# A nanobody at the helical face of a Magnetospirillum methyltransferase domain

A lone phenylalanine stands out at the binding site on this target, a methyltransferase type 11 domain-containing protein from Magnetospirillum. It sits on a largely helical surface, among many charged and polar side chains and near a short stretch of strand. The binder was a 124-residue nanobody.

Target: MKLNLGCGRDRRPGYVNVDKYATFAPDRVVDLEAPPWPFPDGAVDEIVLHHVLEHLGQSTEVFLAIIRELYRVLKPGGVAEITVPHPRSDLFLGDPTHVRAITPAMFQLMSRKNCAEFERAGTPHSQLATVLEVDFEVTQVRNRLAPAWAQRAERERWTQAQVREAADTYNNVIEEIFITLRKVA

Starting nanobody: QVQLQESGGGLVQAGDSLRLSCAASGRISGNYVIGWFRQAPGKEREFVAGILLIFELRHYADFVKGRFTISRDNVKNTVYLQMNSLKPEDTAVYYCAANSLGLINYDDEEYYYWGQGTQVTVSS

Predicted complex (target, then binder):
Amino acid sequence: MKLNLGCGRDRRPGYVNVDKYATFAPDRVVDLEAPPWPFPDGAVDEIVLHHVLEHLGQSTEVFLAIIRELYRVLKPGGVAEITVPHPRSDLFLGDPTHVRAITPAMFQLMSRKNCAEFERAGTPHSQLATVLEVDFEVTQVRNRLAPAWAQRAERERWTQAQVREAADTYNNVIEEIFITLRKVA
Amino acid sequence: QVQLQESGGGLVQAGDSLRLSCAASGRISGNYVIGWFRQAPGKEREFVAGILLIFELRHYADFVKGRFTISRDNVKNTVYLQMNSLKPEDTAVYYCAANSLGLINYDDEEYYYWGQGTQVTVSS
Repeated sequence: MKLNLGCGRDRRPGYVNVDKYATFAPDRVVDLEAPPWPFPDGAVDEIVLHHVLEHLGQSTEVFLAIIRELYRVLKPGGVAEITVPHPRSDLFLGDPTHVRAITPAMFQLMSRKNCAEFERAGTPHSQLATVLEVDFEVTQVRNRLAPAWAQRAERERWTQAQVREAADTYNNVIEEIFITLRKVA
Repeated sequence: QVQLQESGGGLVQAGDSLRLSCAASGRISGNYVIGWFRQAPGKEREFVAGILLIFELRHYADFVKGRFTISRDNVKNTVYLQMNSLKPEDTAVYYCAANSLGLINYDDEEYYYWGQGTQVTVSS
């Protein structure tokens, strides 16, 4: 089973299209902030969260409940494909319904391997994998430049280092982040 | 721009220790990963250890088996690789590398900044 969560009008063939608003005619009407989700444990191979997660879990309790549900419904080895606006982009900042900045680093706290290393090293970080009883691995991170910056980088034949320097120096350089999150078997 | 400079390589005997340093200059934030790679003659460059700065999260290649420790001095903007119980098969050029993805990648293609390398030679 494959889920397209928060589908809006972007329905995906071969996916169960899910949204909380019936007006979008999803395959399932679900409020993702009101767990439990109506899917069995370990039933899902792939979840797509395309511009969804930044709208969810303004409160920490709700956000962490969503993380537990992502884990619960995924099969071992199953993946979540997450796309979010970059926190330093006007695409994120300009929408009042964006309630949470999403970064790849936050998911490092949801790996049992990483939490074991924190414990071994004595570093005082939130051990979310332990607290939530989850085990995720970030397997890929990709960035998409804002169109104007992509055009400039191409025109001026920038190296990856030059692109990254611009992204670290200025706002509005990276527009979107793509994160692949895998349930550890 | 971020610039990386390795130091501390040399010739040692099997069983000895060395400490490699990676001095970073330029803008480094918590989202950076500093990694160590090595390349022996005729072999592909391989991951040794990495540290995600925001959490000081440390990853090690399986061949390390507890012999190496990565650490950082935030004040000096320097990352260290302490290498203990060195073996002849640890002989390689060791490279410091960095990315700003928030993910400790084992693939050298995911790193954007590279030092020039420091030679480590372990004789029997």

All structures, and all calls on whether binding rose, fell or held, were computed rather than measured. Residues are numbered sequentially along each chain, not by an antibody scheme.

At the start, the binder's CDR2 residues F55 and L57 flanked that phenylalanine, target F118. In CDR3, L103 lay on the target's strand, while Y112 and Y113 met the helix carrying target A161 and R164. Each candidate was built from and compared with the best design so far, called the reference. Mutations always refer to the binder.

## CDR2 and its neighbors around F118

After R27->K + N31->F + L57->N + L103->N, the binder was predicted to bind far more loosely. It could not be placed reliably on the target. Binder L57 had rested against target Q108, N114, E117 and F118, and L103 against V138, Q140 and V141. Making both leucines polar may have cost too much, but no single mutation could be blamed.

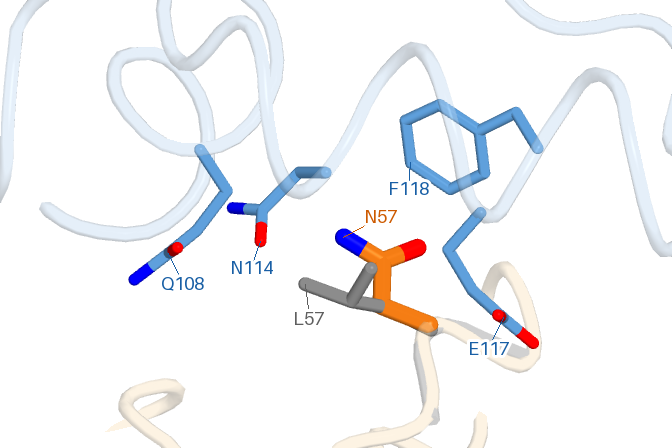
L57->N laid onto the earlier pose by target Q108, N114, E117 and F118, with the old side chain gray, the new one orange and target residues blue. Dashes in these pictures mark polar contacts in a single prediction; some don't hold up in repeat predictions, and the text doesn't count them.

R27->H + F55->Y + L57->N + S100->G — predicted call: about the same. Binder Y55 kept the phenylalanine's packing partners and added target Q108, though its backbone hydrogen bond to H125 disappeared. N57 reached only target N114, and the binder's hydrogen bonds from position 27 to T169 and from H59 to N114 were lost. In this company, at least, leucine at 57 was dispensable.

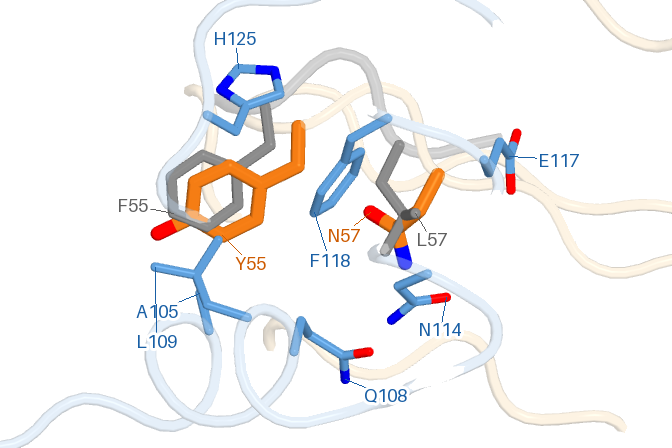
F55->Y and L57->N among target A105, Q108, L109, N114, E117, F118 and H125.

L57->F + L101->I + Y112->W in the binder was predicted to weaken binding greatly, and no dependable pose emerged. Larger rings replaced L57 and also Y112, which had hydrogen-bonded to target R164. Crowding was a possible cause, though an untested one.

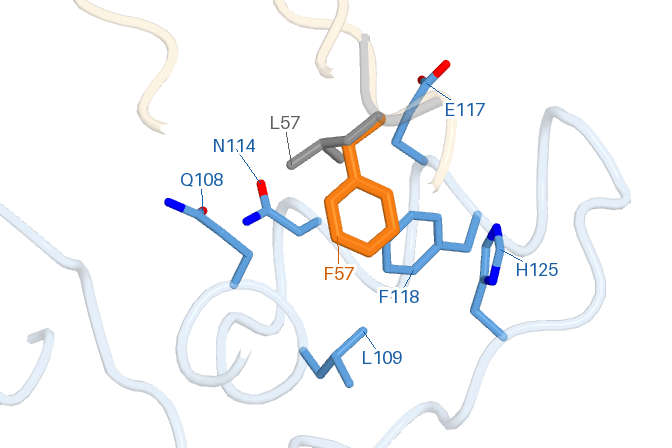
L57->F laid onto the earlier pose near target Q108, N114, E117 and F118.

## CDR3 beside P104 and A105

Predicted affinity for the G102->E variant went up sharply. Glycine had offered only a backbone hydrogen bond to target Q108. Glutamate kept it, settled against target P104 and A105, and hydrogen-bonded to the A105 backbone. Backbone NH groups near the start of a helix often lack partners, which may explain why a carboxylate suited this spot. Binder R27 also gained a salt bridge to target E165. This candidate became the reference.

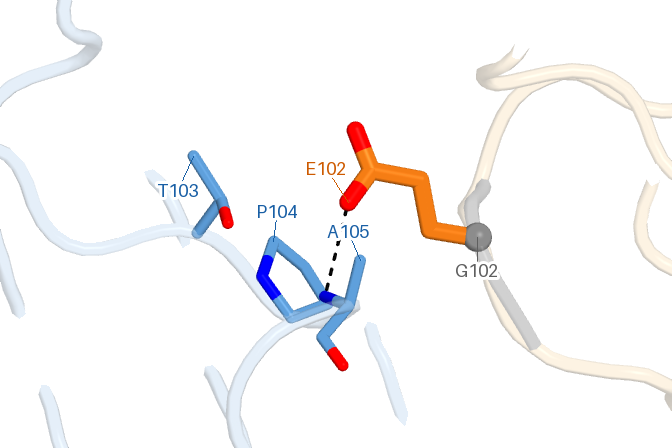
G102->E next to target T103, P104 and A105.

After E102->I, the binder was expected to bind much more loosely. Isoleucine still covered target P104 and A105 and kept the backbone bond to Q108, but its side chain could not hydrogen-bond to A105. Binder L101 and L103 also lost their hold on target V141. Filling the space was apparently not enough without the polar tip.

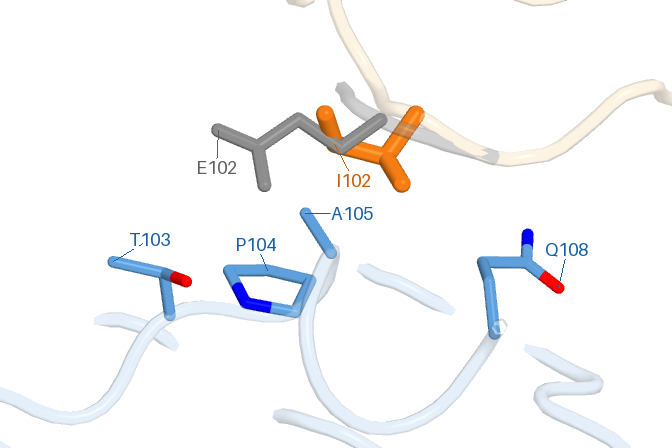
E102->I beside target T103, P104, A105 and Q108.

## The rim of the interface

Y106->K — predicted call: no real difference. The tyrosine had only grazed target K113, and the lysine found no lasting partner, so there was probably little to lose.

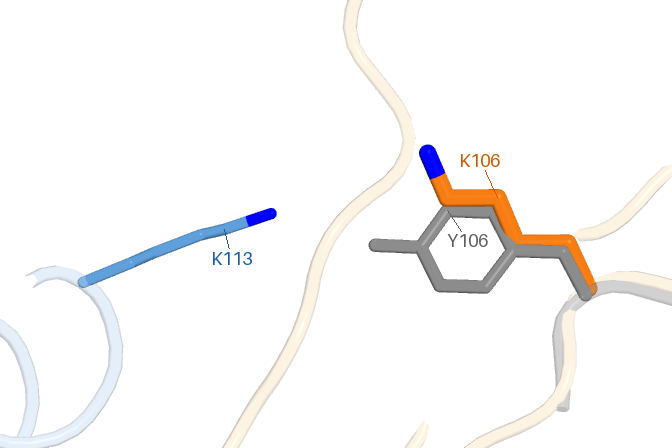
Y106->K near target K113.

The CDR2 mutation I54->L was predicted to leave binding about as it was. Both isomers just brushed target A105 and H125. Binder R27 lost its hydrogen bond to target T169 at no evident cost, and the reference stayed unchanged.

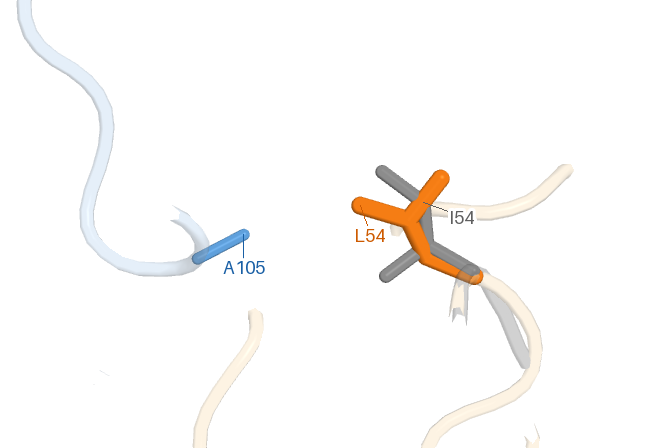
I54->L near target A105.

## CDR2 and CDR3 across the helices

Predicted affinity for the S100->N + E102->G + Y106->R variant went far down, and its binding mode was uncertain. Binder positions 100 and 106 had hardly engaged the target. Losing the glutamate's grip on target P104 and A105 was therefore the natural suspect, although the other mutations may have contributed.

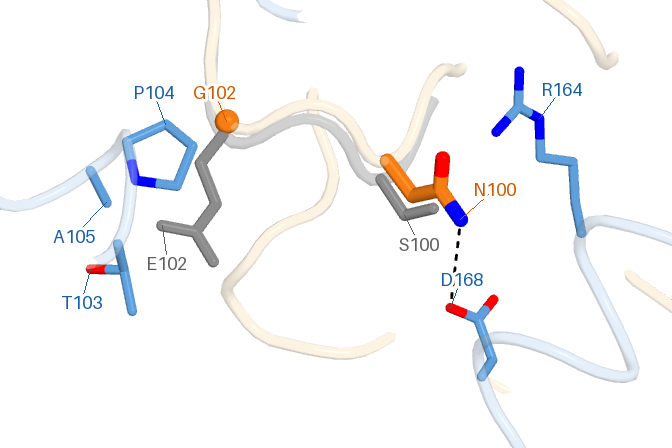
E102->G and S100->N with target T103, P104, A105, R164 and D168.

After Y32->W + L52->Y + L57->T, the binder was predicted to bind far more loosely. In CDR1, tryptophan gave up the tyrosine's hydrogen bond and close fit to target D168. The shorter T57 retained target N114 and F118 but lost Q108 and E117, and binder F55 lost its backbone bond to H125. Gains apparently fell short, among them Y52 leaning on target A105 and Q108 and a salt bridge from binder R58 to E117.

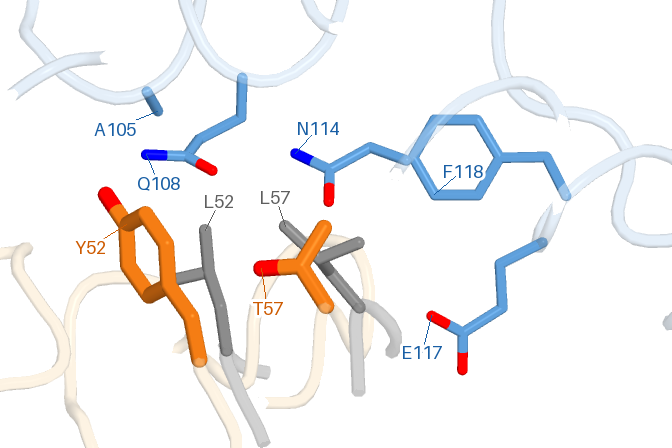
L57->T and L52->Y by target A105, Q108, N114, E117 and F118.

L57->R + S100->K + Y106->H + Y113->L — predicted call: much worse. With no trustworthy pose, only the old contacts offered clues. Arginine put a charge beside target F118, lysine added positive charge near target R164, and leucine removed a ring that had rested on A161 and R164. Any of these could have hurt.

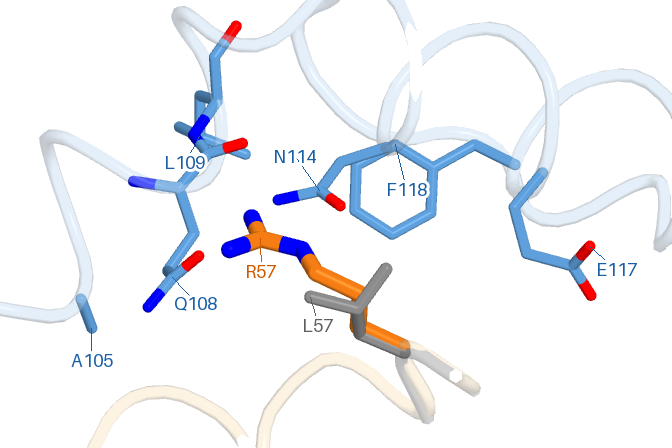
L57->R laid onto the earlier pose near target Q108, N114, E117 and F118.

The CDR3 combination S100->D + E102->G + L103->I + Y106->P was predicted to weaken binding. Binder D100 formed a salt bridge with target R164 but also sat close to the like-charged D168. G102 merely skimmed the surface that glutamate had held, and I103 traded target Q140 for Q108. Binder R27 lost its links to target E165 and T169. The new salt bridge seemingly could not cover these costs.

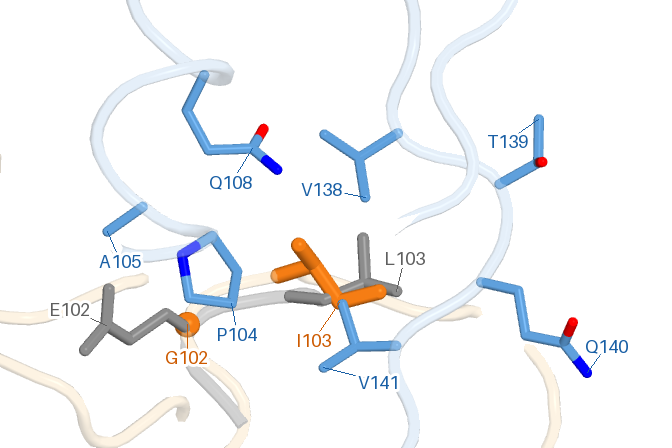
L103->I and E102->G with target P104, A105, Q108 and the V138–V141 strand.

Predicted affinity for the F55->S variant went steeply down. The ring had nestled among target A105, L109, F118 and H125, whereas serine reached only F118 and lost the backbone bond to H125. Since tyrosine had been tolerated earlier, this hydrophobic patch appeared to need a large side chain such as an aromatic ring.

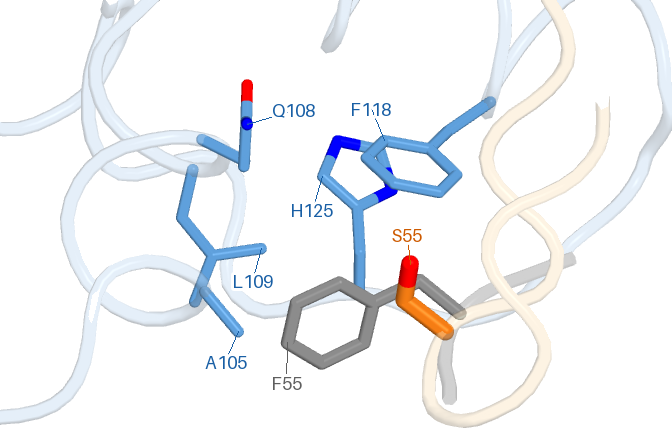
F55->S among target A105, Q108, L109, F118 and H125.

## R164, D168 and the V138–V141 strand

After N99->D + S100->N + L103->Y, the binder was predicted to bind more tightly. Binder position 99, previously without a steady partner, formed a salt bridge with target R164. The neutral N100 hydrogen-bonded to target D168, avoiding the repulsion an aspartate had faced there. Y103 spread along target V138 through V141 and hydrogen-bonded to the T139 backbone, although binder E102 lost its backbone bond to Q108. The credit could not be divided, and all three mutations entered the new reference.

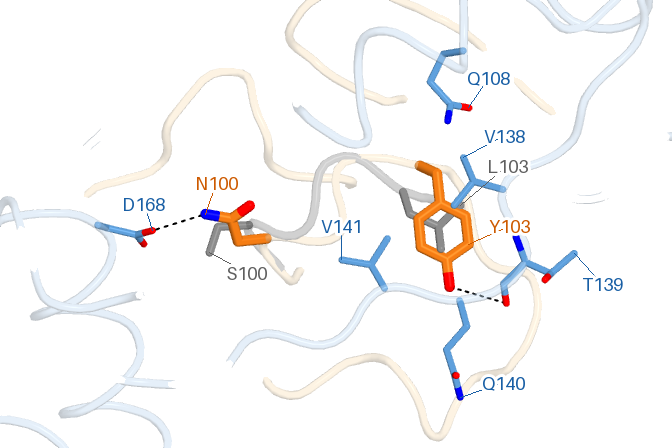
L103->Y and S100->N with target Q108, the V138–V141 strand and D168.

G30->R + L52->F + I54->L + D99->E — predicted call: better. Binder F52 added target A105 to the leucine's contact with Q108, and the longer E99 preserved the salt bridge to R164. R30 found no steady partner and L54 remained marginal. Elsewhere, binder Y103 reached target Q108 and Y112 bonded to the A161 backbone. Extra packing plausibly helped, though no mutation was isolated in this setting. All four were carried into the reference.

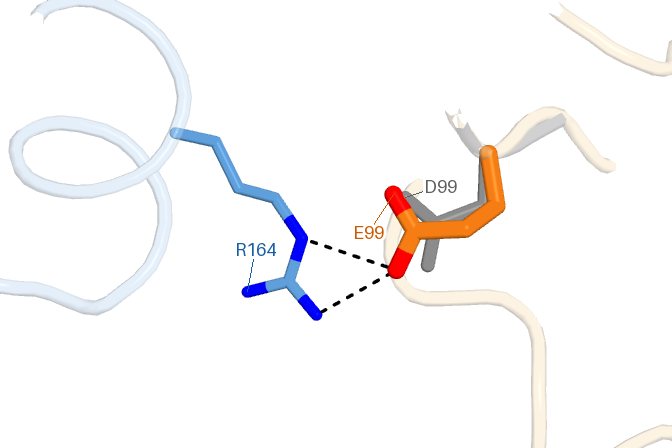
D99->E beside target R164.

Y32->N + L57->Y + Y103->G + Y112->R in the binder was predicted to weaken binding severely, leaving no credible pose. The mutations stripped tyrosine rings from target D168, from the strand and from the Q160–R164 stretch, while adding bulk beside F118. So many simultaneous changes revealed little about any one position.

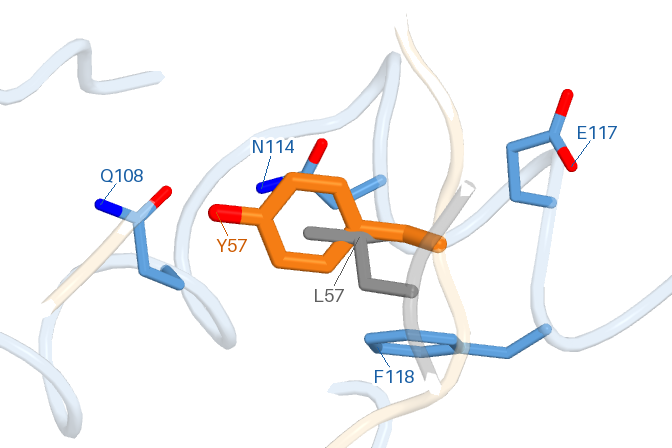
L57->Y near target Q108, N114, E117 and F118.

Predicted affinity for the Y103->H variant went down markedly. Histidine abandoned target Q108 and V138 through V141, instead hydrogen-bonding to N143 and lying against R164. The binder seemed to shift as well: its H59 lost target K113 and N114, and its E102 left target P104 and bonded to target H86. The smaller, more polar ring was probably a poor match for the strand's valines.

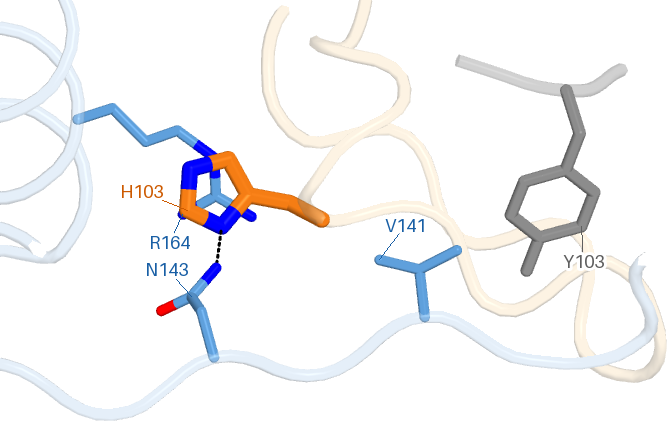
Y103->H with target V141, N143 and R164, the old binder laid onto the new pose.

After E99->N + E102->G + Y103->L, the binder was expected to bind far more loosely. These mutations restored the starting residues at all three positions. N99 lost the salt bridge to target R164, G102 exchanged its hold on P104 and A105 for a backbone bond to Q108, and L103 no longer reached Q108 or T139. The drop fit the idea that these CDR3 side chains had supplied much of the gain.

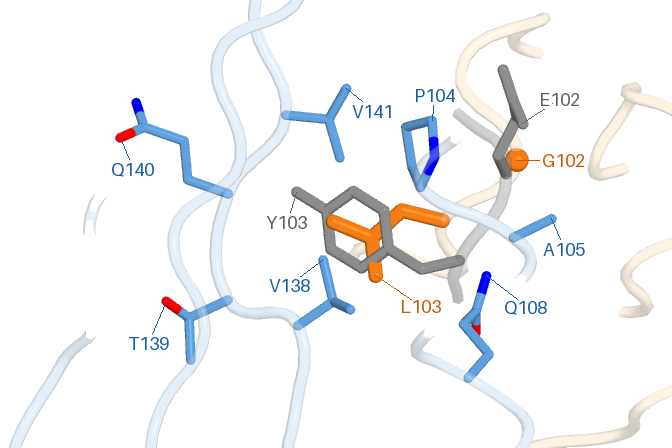
Y103->L and E102->G with target P104, A105, Q108 and the V138–V141 strand.

## What this target wants

The best design combined G30->R + L52->F + I54->L + N99->E + S100->N + G102->E + L103->Y. It had a confidently modelled interface and was predicted to bind far better than the start.

Final nanobody: QVQLQESGGGLVQAGDSLRLSCAASGRISRNYVIGWFRQAPGKEREFVAGIFLLFELRHYADFVKGRFTISRDNVKNTVYLQMNSLKPEDTAVYYCAAENLEYINYDDEEYYYWGQGTQVTVSS

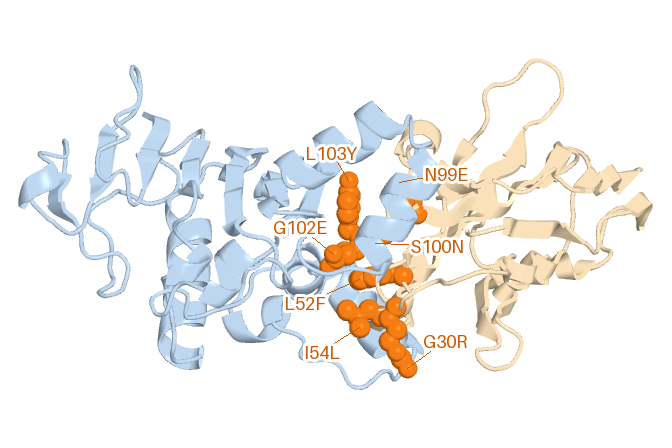
The final complex, with the target pale blue, the binder pale orange and side chains that differ from the start as orange spheres.

Single mutations gave the clearest guidance. The predictions favored an aromatic ring at binder position 55 against target A105, L109, F118 and H125. They favored glutamate at 102 to cover P104 and bond to the A105 backbone, and tyrosine at 103 to span the V138–V141 strand.

With evidence only from combinations, they also favored an acid at binder position 99 facing R164, a neutral hydrogen-bond donor at 100 facing D168, and phenylalanine at 52 over A105 and Q108. Binder Y32, L57, Y112 and Y113 looked safest left alone, although asparagine at 57 was tolerated once. Binder positions 54 and 106 accepted the single swaps tried.

The predictions argued against serine at 55, glycine or isoleucine at 102, and histidine at 103. More tentatively, they discouraged bulky residues at 57 and an acid at 100, where a salt bridge to R164 came with a like charge close by.